Changing a minibinder against a Clostridiaceae TetR-type regulator

An arginine stood out on this target's binding surface, a positive charge amid helices lined with leucines and aromatic rings. The target was a TetR C-terminal (Firmicutes type) domain-containing transcriptional regulator from Clostridiaceae, and the binder had 94 residues. All structures and binding changes here were computed, not observed.

Target: MNQILSNKELHNYENLCLYFAYFREHKKLINNLINSNLTNLLLERCSEFFHSLFSGMVCNKSYPREIEKYVIEYIAGGYYKVLIEWAKNGMKESDNEMAKIIYSLIV

Starting binder: MEEILEKIFEKAEEAEKDRKRFKFGDFPEILTFSLFSALYYELKKLKKGGKPKYGVSPEQVKSIFADILRNVFGLSEEEVEEVLDELFRYVREE

Modelled complex:
Amino acid sequence: MNQILSNKELHNYENLCLYFAYFREHKKLINNLINSNLTNLLLERCSEFFHSLFSGMVCNKSYPREIEKYVIEYIAGGYYKVLIEWAKNGMKESDNEMAKIIYSLIV
Amino acid sequence: MEEILEKIFEKAEEAEKDRKRFKFGDFPEILTFSLFSALYYELKKLKKGGKPKYGVSPEQVKSIFADILRNVFGLSEEEVEEVLDELFRYVREE
């Protein structure tokens, strides 16, 4: 099985760098969400936006359309959980290092 | 102040309705607008005596609103205070 993910905006190193850079710039916000136990709100909004923005546009055409919802949840969960873990550990890794991690995992 | 809030919610609503206008690079900012909207509805539930979905206190929500207004929308501390006072005028803090 080759690549399941065909969307070039989701599997894009520069976009991943921008994602981590944004939350580093706004680390007080993400830390406040963590301390308030509101990170599930972030996950819920992330999942909803991925479904809304990318339905029908995520999976390789050779895959059944029915699995796309699970692929979307996997990607959204990965973006969310990796961000939260990084933030909890003080954002020690650079934005580029974090982007490389997710970029390598999605392929 | 009320005008600022209306513009924030309009922008969030437009983002959800017209996905083609937003590049994926804007996703974190759009997500932040969505968080603001969701927290506003949690405050409305608290005002009506309802059970908020995420169990937040008004103080926690106020702190998060302040962070978004200051750091994402670039409001001054004075503007942030004015907006927060307006928001909480319509919501009971209990």

The binder's second helix lay across the target's hydrophobic patch, including Leu41, Phe49 and Phe50, and passed its Arg45. The third helix met the target around Leu29 and Asn32. Each mutant was made from the best design so far, the incumbent, and every change was on the binder.

1. The predicted affinity conferred by Leu31 to Lys, Ala38 to Leu and Asp67 to Asn trailed the incumbent's. No reliable complex emerged. Leu31 had nestled against the target's Leu42, Arg45 and Cys46, so lysine probably put a charge into a greasy spot beside another positive charge. The other changes may also have mattered.

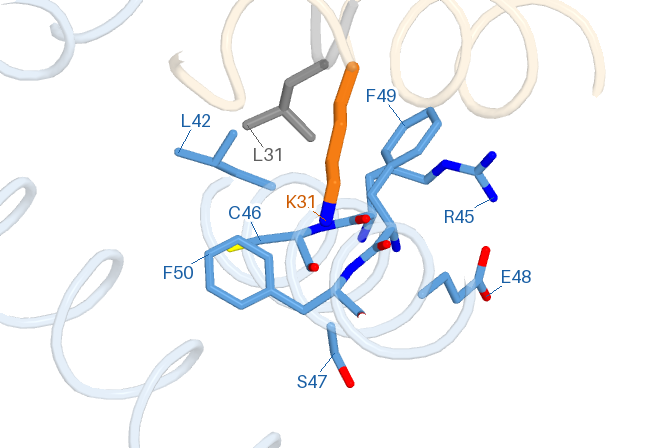
Leu31 to Lys, overlaid on the earlier pose near the target's Leu42, Arg45 and Cys46, with the old side chain gray, the new one orange and target residues blue. Throughout, dashed lines are the polar contacts of just the one model drawn; the discussion ignores those that don't recur across predictions.

2. The mutant with Lys23 to Ser and Asp67 to Asn was expected to bind more weakly than the incumbent. Its placement was uncertain. Lys23 had made no lasting contact, whereas Asp67 had hydrogen-bonded to the target's Asn32, making the lost carboxylate the likelier culprit.

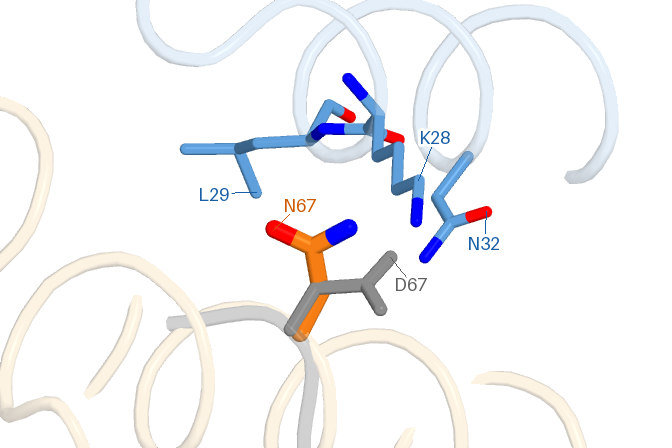
Asp67 to Asn near the target's Lys28, Leu29 and Asn32.

3. Gln60 to Lys left an about equally good binder in the model. Both long, polar side chains rested on the target's Ser36. Elsewhere, the binder's Arg19 traded its hydrogen bond to the target's Ser52 backbone for contact with Phe49. The incumbent stayed.

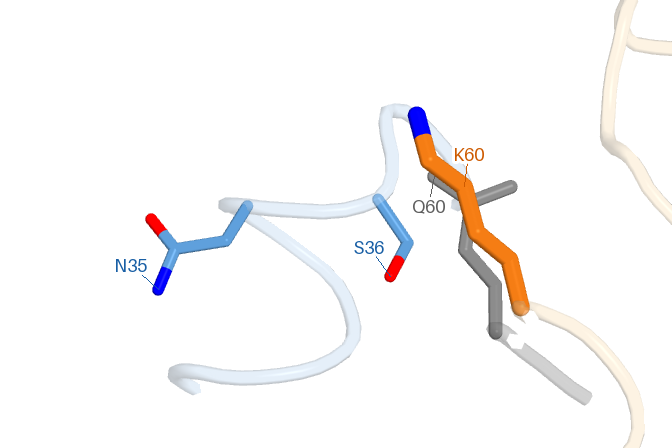
Gln60 to Lys beside the target's Asn35 and Ser36.

4. Once Phe27 to Trp and Lys53 to Tyr were in, predicted affinity was lower. The model could not dock this mutant convincingly. Phe27 had sat among the target's Tyr19, Cys46, Phe49 and Phe50, where tryptophan may have been too bulky. Tyrosine also removed the charge that Lys53 had paired with the target's Glu44.

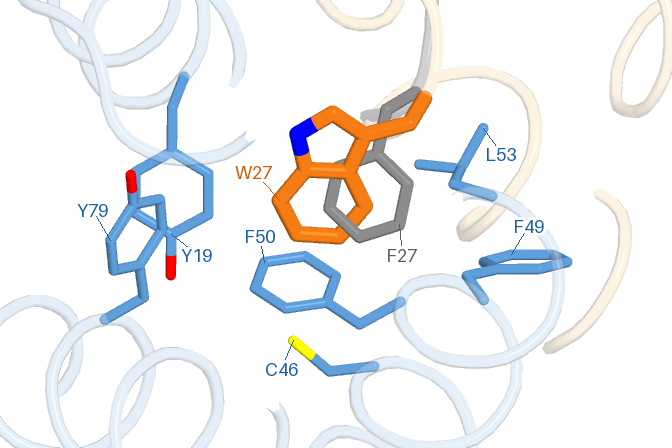
Phe27 to Trp among the target's Tyr19, Cys46, Phe49 and Phe50.

5. Adding Arg19 to Leu, Thr32 to Ile and Asn71 to Asp made modelled binding tighter. Ile32 gave up threonine's hydrogen bond to the target's Tyr22 but lay against that ring, Phe23 and Leu29. Leu19 lost arginine's hold on the target's Ser52 and kept Leu53, while Asp71 only grazed the target's His26 and Lys28. Better hydrophobic coverage plausibly outweighed the lost hydrogen bonds, and this became the incumbent.

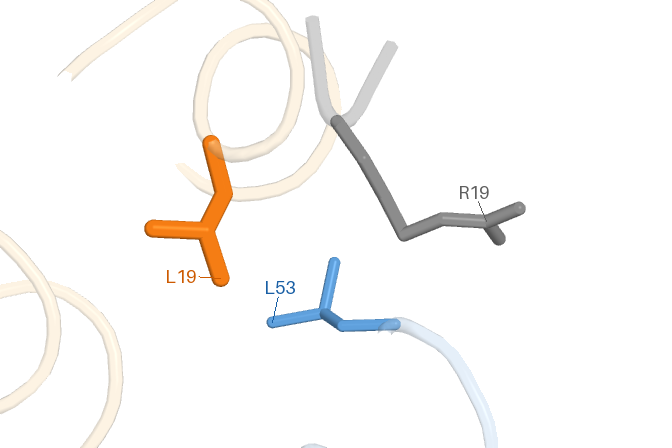
Arg19 to Leu by the target's Leu53, with the old binder overlaid on the new pose.

6. Introduced together, Ser34 to Leu and Ala38 to Asp were a predicted improvement. Leu34 lost serine's hydrogen bond to the target's Arg45 but still leaned on it. Asp38 kept alanine's contact with the target's Leu41 and added a salt bridge to Arg45, as did the binder's Glu16. Arginine's greasy stem and charged tip probably both found suitable partners, and both changes were kept.

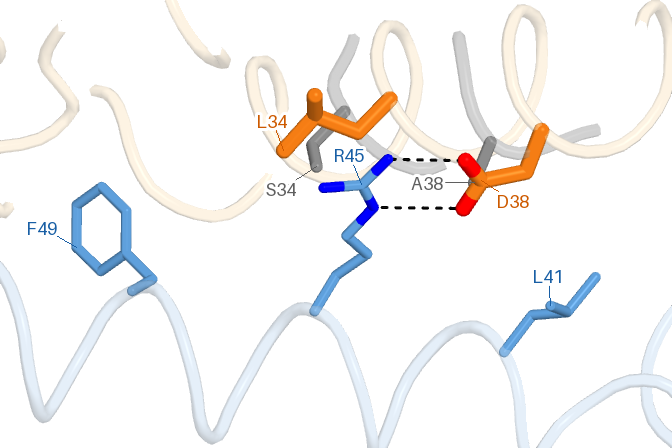
Ala38 to Asp and Ser34 to Leu around the target's Leu41, Arg45 and Phe49.

7. The computed affinity with Phe22 to Val, Ile32 to Leu and Tyr54 to Asp fell far below the incumbent's. No trustworthy structure resulted. Ile32 had touched the target's Tyr22 and Leu29, Tyr54 its Leu41, and Phe22 had just brushed its Leu53. Aspartate would cover leucine poorly and might repel the target's Glu44, though the blame could not be divided.

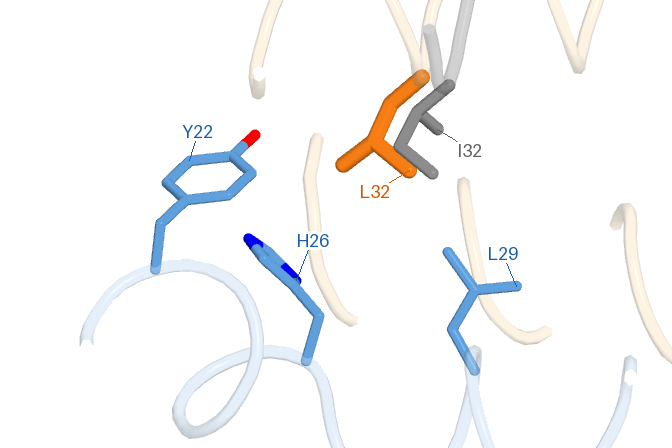
Ile32 to Leu near the target's Tyr22, His26 and Leu29.

8. The Leu39 to Ala, Gln60 to Val mutant was predicted to bind much more weakly. Leu39 had covered the target's Leu38 and Leu41, but alanine reached neither consistently. Val60 touched the target's Leu38 instead of Ser36, and the binder's Leu35 slipped from the target's Leu33 to Leu42. The shorter side chains apparently loosened the fit.

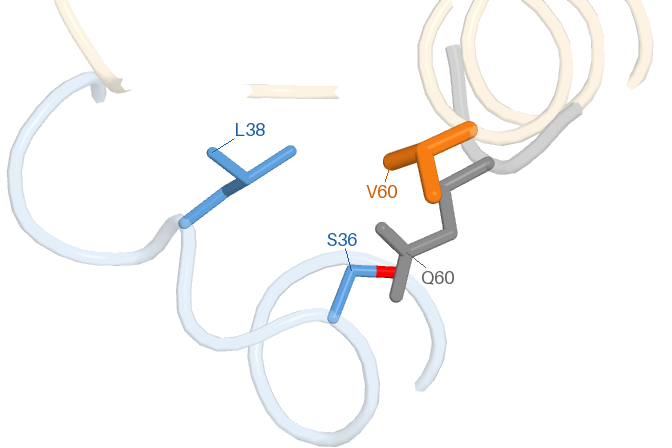
Gln60 to Val near the target's Ser36 and Leu38.

9. Phe22 to Leu, Leu34 to Gly and Gln60 to Leu left a far weaker binder by prediction. The model found no dependable arrangement. Glycine removed the side chain lying on the target's Arg45 and may have destabilized the binder's helix, while Leu60 offered nothing polar to the target's Ser36.

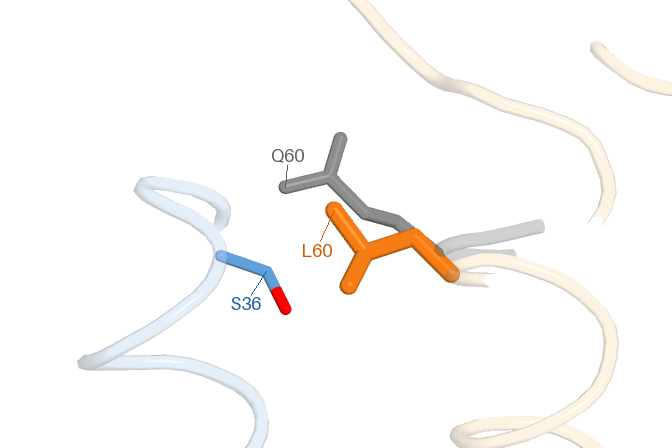
Gln60 to Leu beside the target's Ser36.

10. With Leu35 to Lys and Ile64 to Val in place, expected affinity was much lower. The binding mode was unresolved. Leu35 had fitted against the target's Leu33 and Leu41, poor company for a charge. Valine probably also filled less of Ile64's space against the target's Asn32 and Leu33.

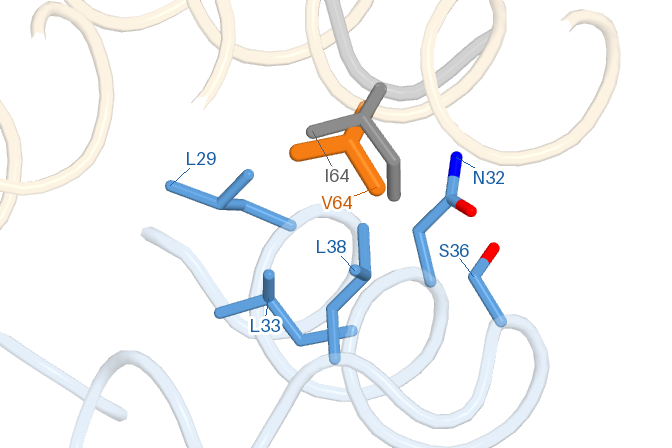
Ile64 to Val near the target's Leu29, Asn32 and Leu33.

11. Adding Leu34 to Asp and Ile64 to Gln made predicted binding far weaker. Asp34 touched the target's Arg45 without forming a salt bridge, and the binder's Glu16 lost its own, perhaps because acids crowded the area. Gln64 kept isoleucine's contacts, reached the target's Leu38 and hydrogen-bonded to the backbone of its Leu29 and Leu33. Those bonds may not have repaid the cost of burying an amide.

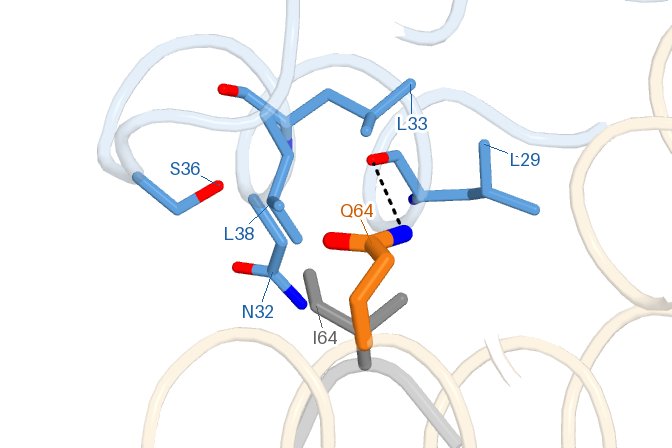
Ile64 to Gln among the target's Leu29, Asn32, Leu33 and Leu38.

12. Leu31 to Val with Asp38 to Asn was a large computed setback. The shorter Val31 stayed on the target's Arg45 but touched Cys46 instead of Leu42. Neutral Asn38 could only hydrogen-bond to Arg45, and the salt bridge from the binder's Glu16 vanished too. Both reach and charge may have counted.

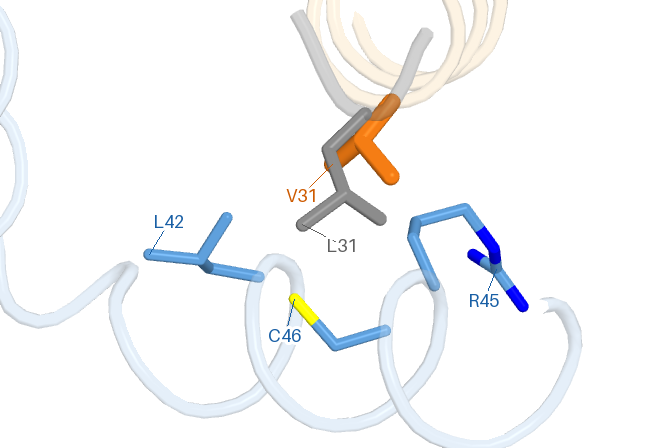
Leu31 to Val against the target's Leu42, Arg45 and Cys46.

13. The predicted affinity conferred by Gln60 to Lys exceeded the incumbent's. Lysine kept glutamine's contact with the target's Ser36 and added a hydrogen bond to its backbone. That bond was absent in mutant 3, where the same change was neutral, so the benefit seemingly depended on the surrounding design. Lys60 was carried forward.

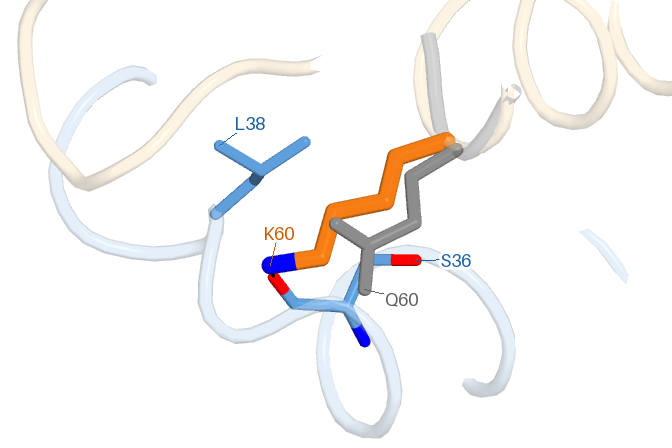
Gln60 to Lys near the target's Ser36 and Leu38.

14. The mutant with Phe22 to Tyr and Phe27 to Met was expected to bind more strongly. The binder's residue 22 went from skimming the target's Leu53 to resting on Phe49. Met27 lost the target's Cys46 but kept Tyr19, Phe49 and Phe50, and its flexibility may have suited those rings. The binder's Phe24 also reached the target's Tyr19, and Lys23 its Glu9. This became the incumbent.

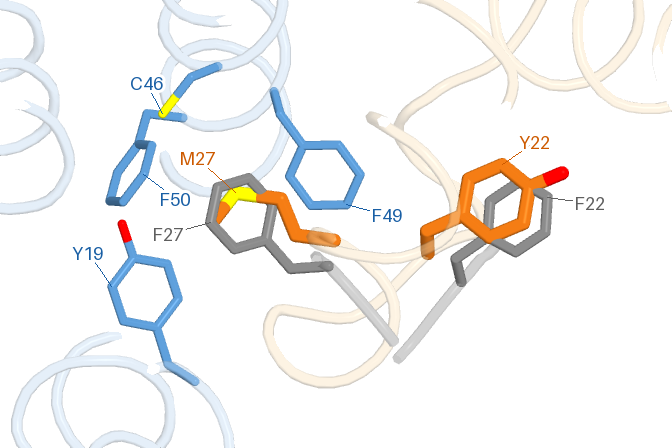
Phe27 to Met and Phe22 to Tyr by the target's Tyr19, Phe49 and Phe50.

15. Glu16 to Phe, Lys23 to Leu and Leu39 to Met left a much weaker binder in the calculation. No credible docking was found. Phenylalanine could not replace Glu16's salt bridge to the target's Arg45, and leucine removed a positive charge beside its Glu9. Methionine's effect at the target's Leu41 was unclear.

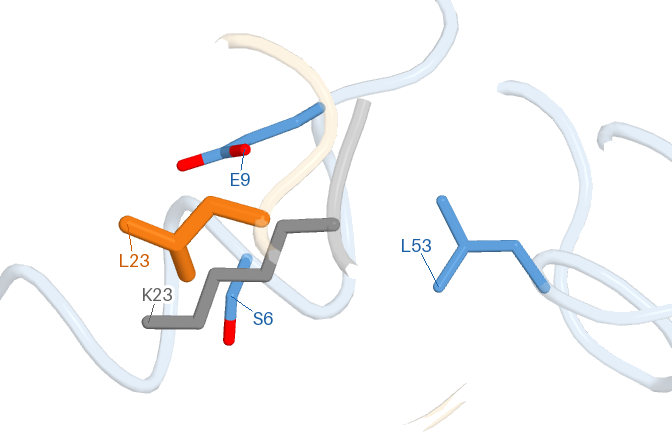
Lys23 to Leu near the target's Ser6, Glu9 and Leu53.

16. Once Phe24 to Leu and Leu39 to Val were present, predicted affinity was far lower. Leu24 still touched the target's Glu9, Leu10 and Phe50, but lost Asn15, Tyr19, Leu53, Tyr79 and a backbone hydrogen bond to Glu9. Val39 scarcely reached the target's Leu41, where leucine had sat. Both replacements were probably too small.

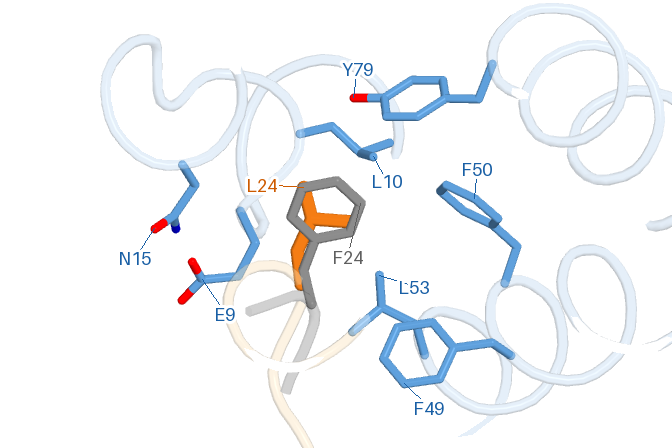
Phe24 to Leu among the target's Leu10, Asn15, Phe50 and Tyr79.

Mutant 14 was the best overall, predicted to bind far better than the start through a confidently modelled interface. It carried Leu19, Tyr22, Met27, Ile32, Leu34, Asp38, Lys60 and Asp71.

Final binder: MEEILEKIFEKAEEAEKDLKRYKFGDMPEILIFLLFSDLYYELKKLKKGGKPKYGVSPEKVKSIFADILRDVFGLSEEEVEEVLDELFRYVREE

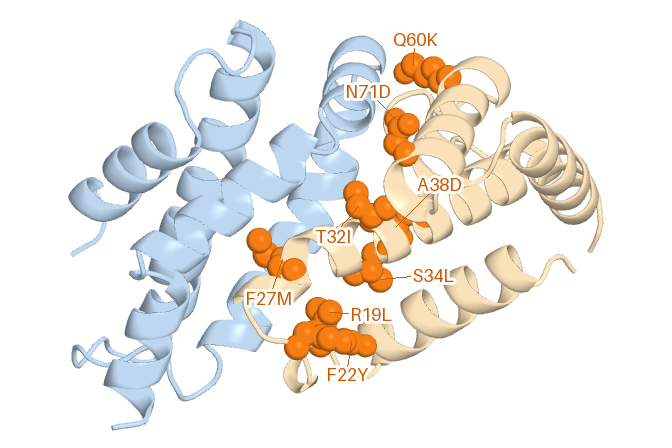
The final complex, with the target pale blue, the binder pale orange and side chains differing from the start as orange spheres.

Most changes came in groups, so individual preferences remained inferences. The predictions favored a hydrophobic second helix on the binder: a large ring at 24, methionine or phenylalanine at 27, isoleucine at 32, and leucines at 31, 35 and 39. They favored surrounding the target's Arg45 with Glu16 and Asp38 for its charge and Leu34 for its stem. Further along, they favored Lys53 and Tyr54 by the target's Glu44, Lys60 at its Ser36, and Ile64 and Asp67 at its Asn32. They argued against shortening the packed side chains, putting charges on the leucine patch, forcing tryptophan into position 27, or removing the acids paired with Arg45.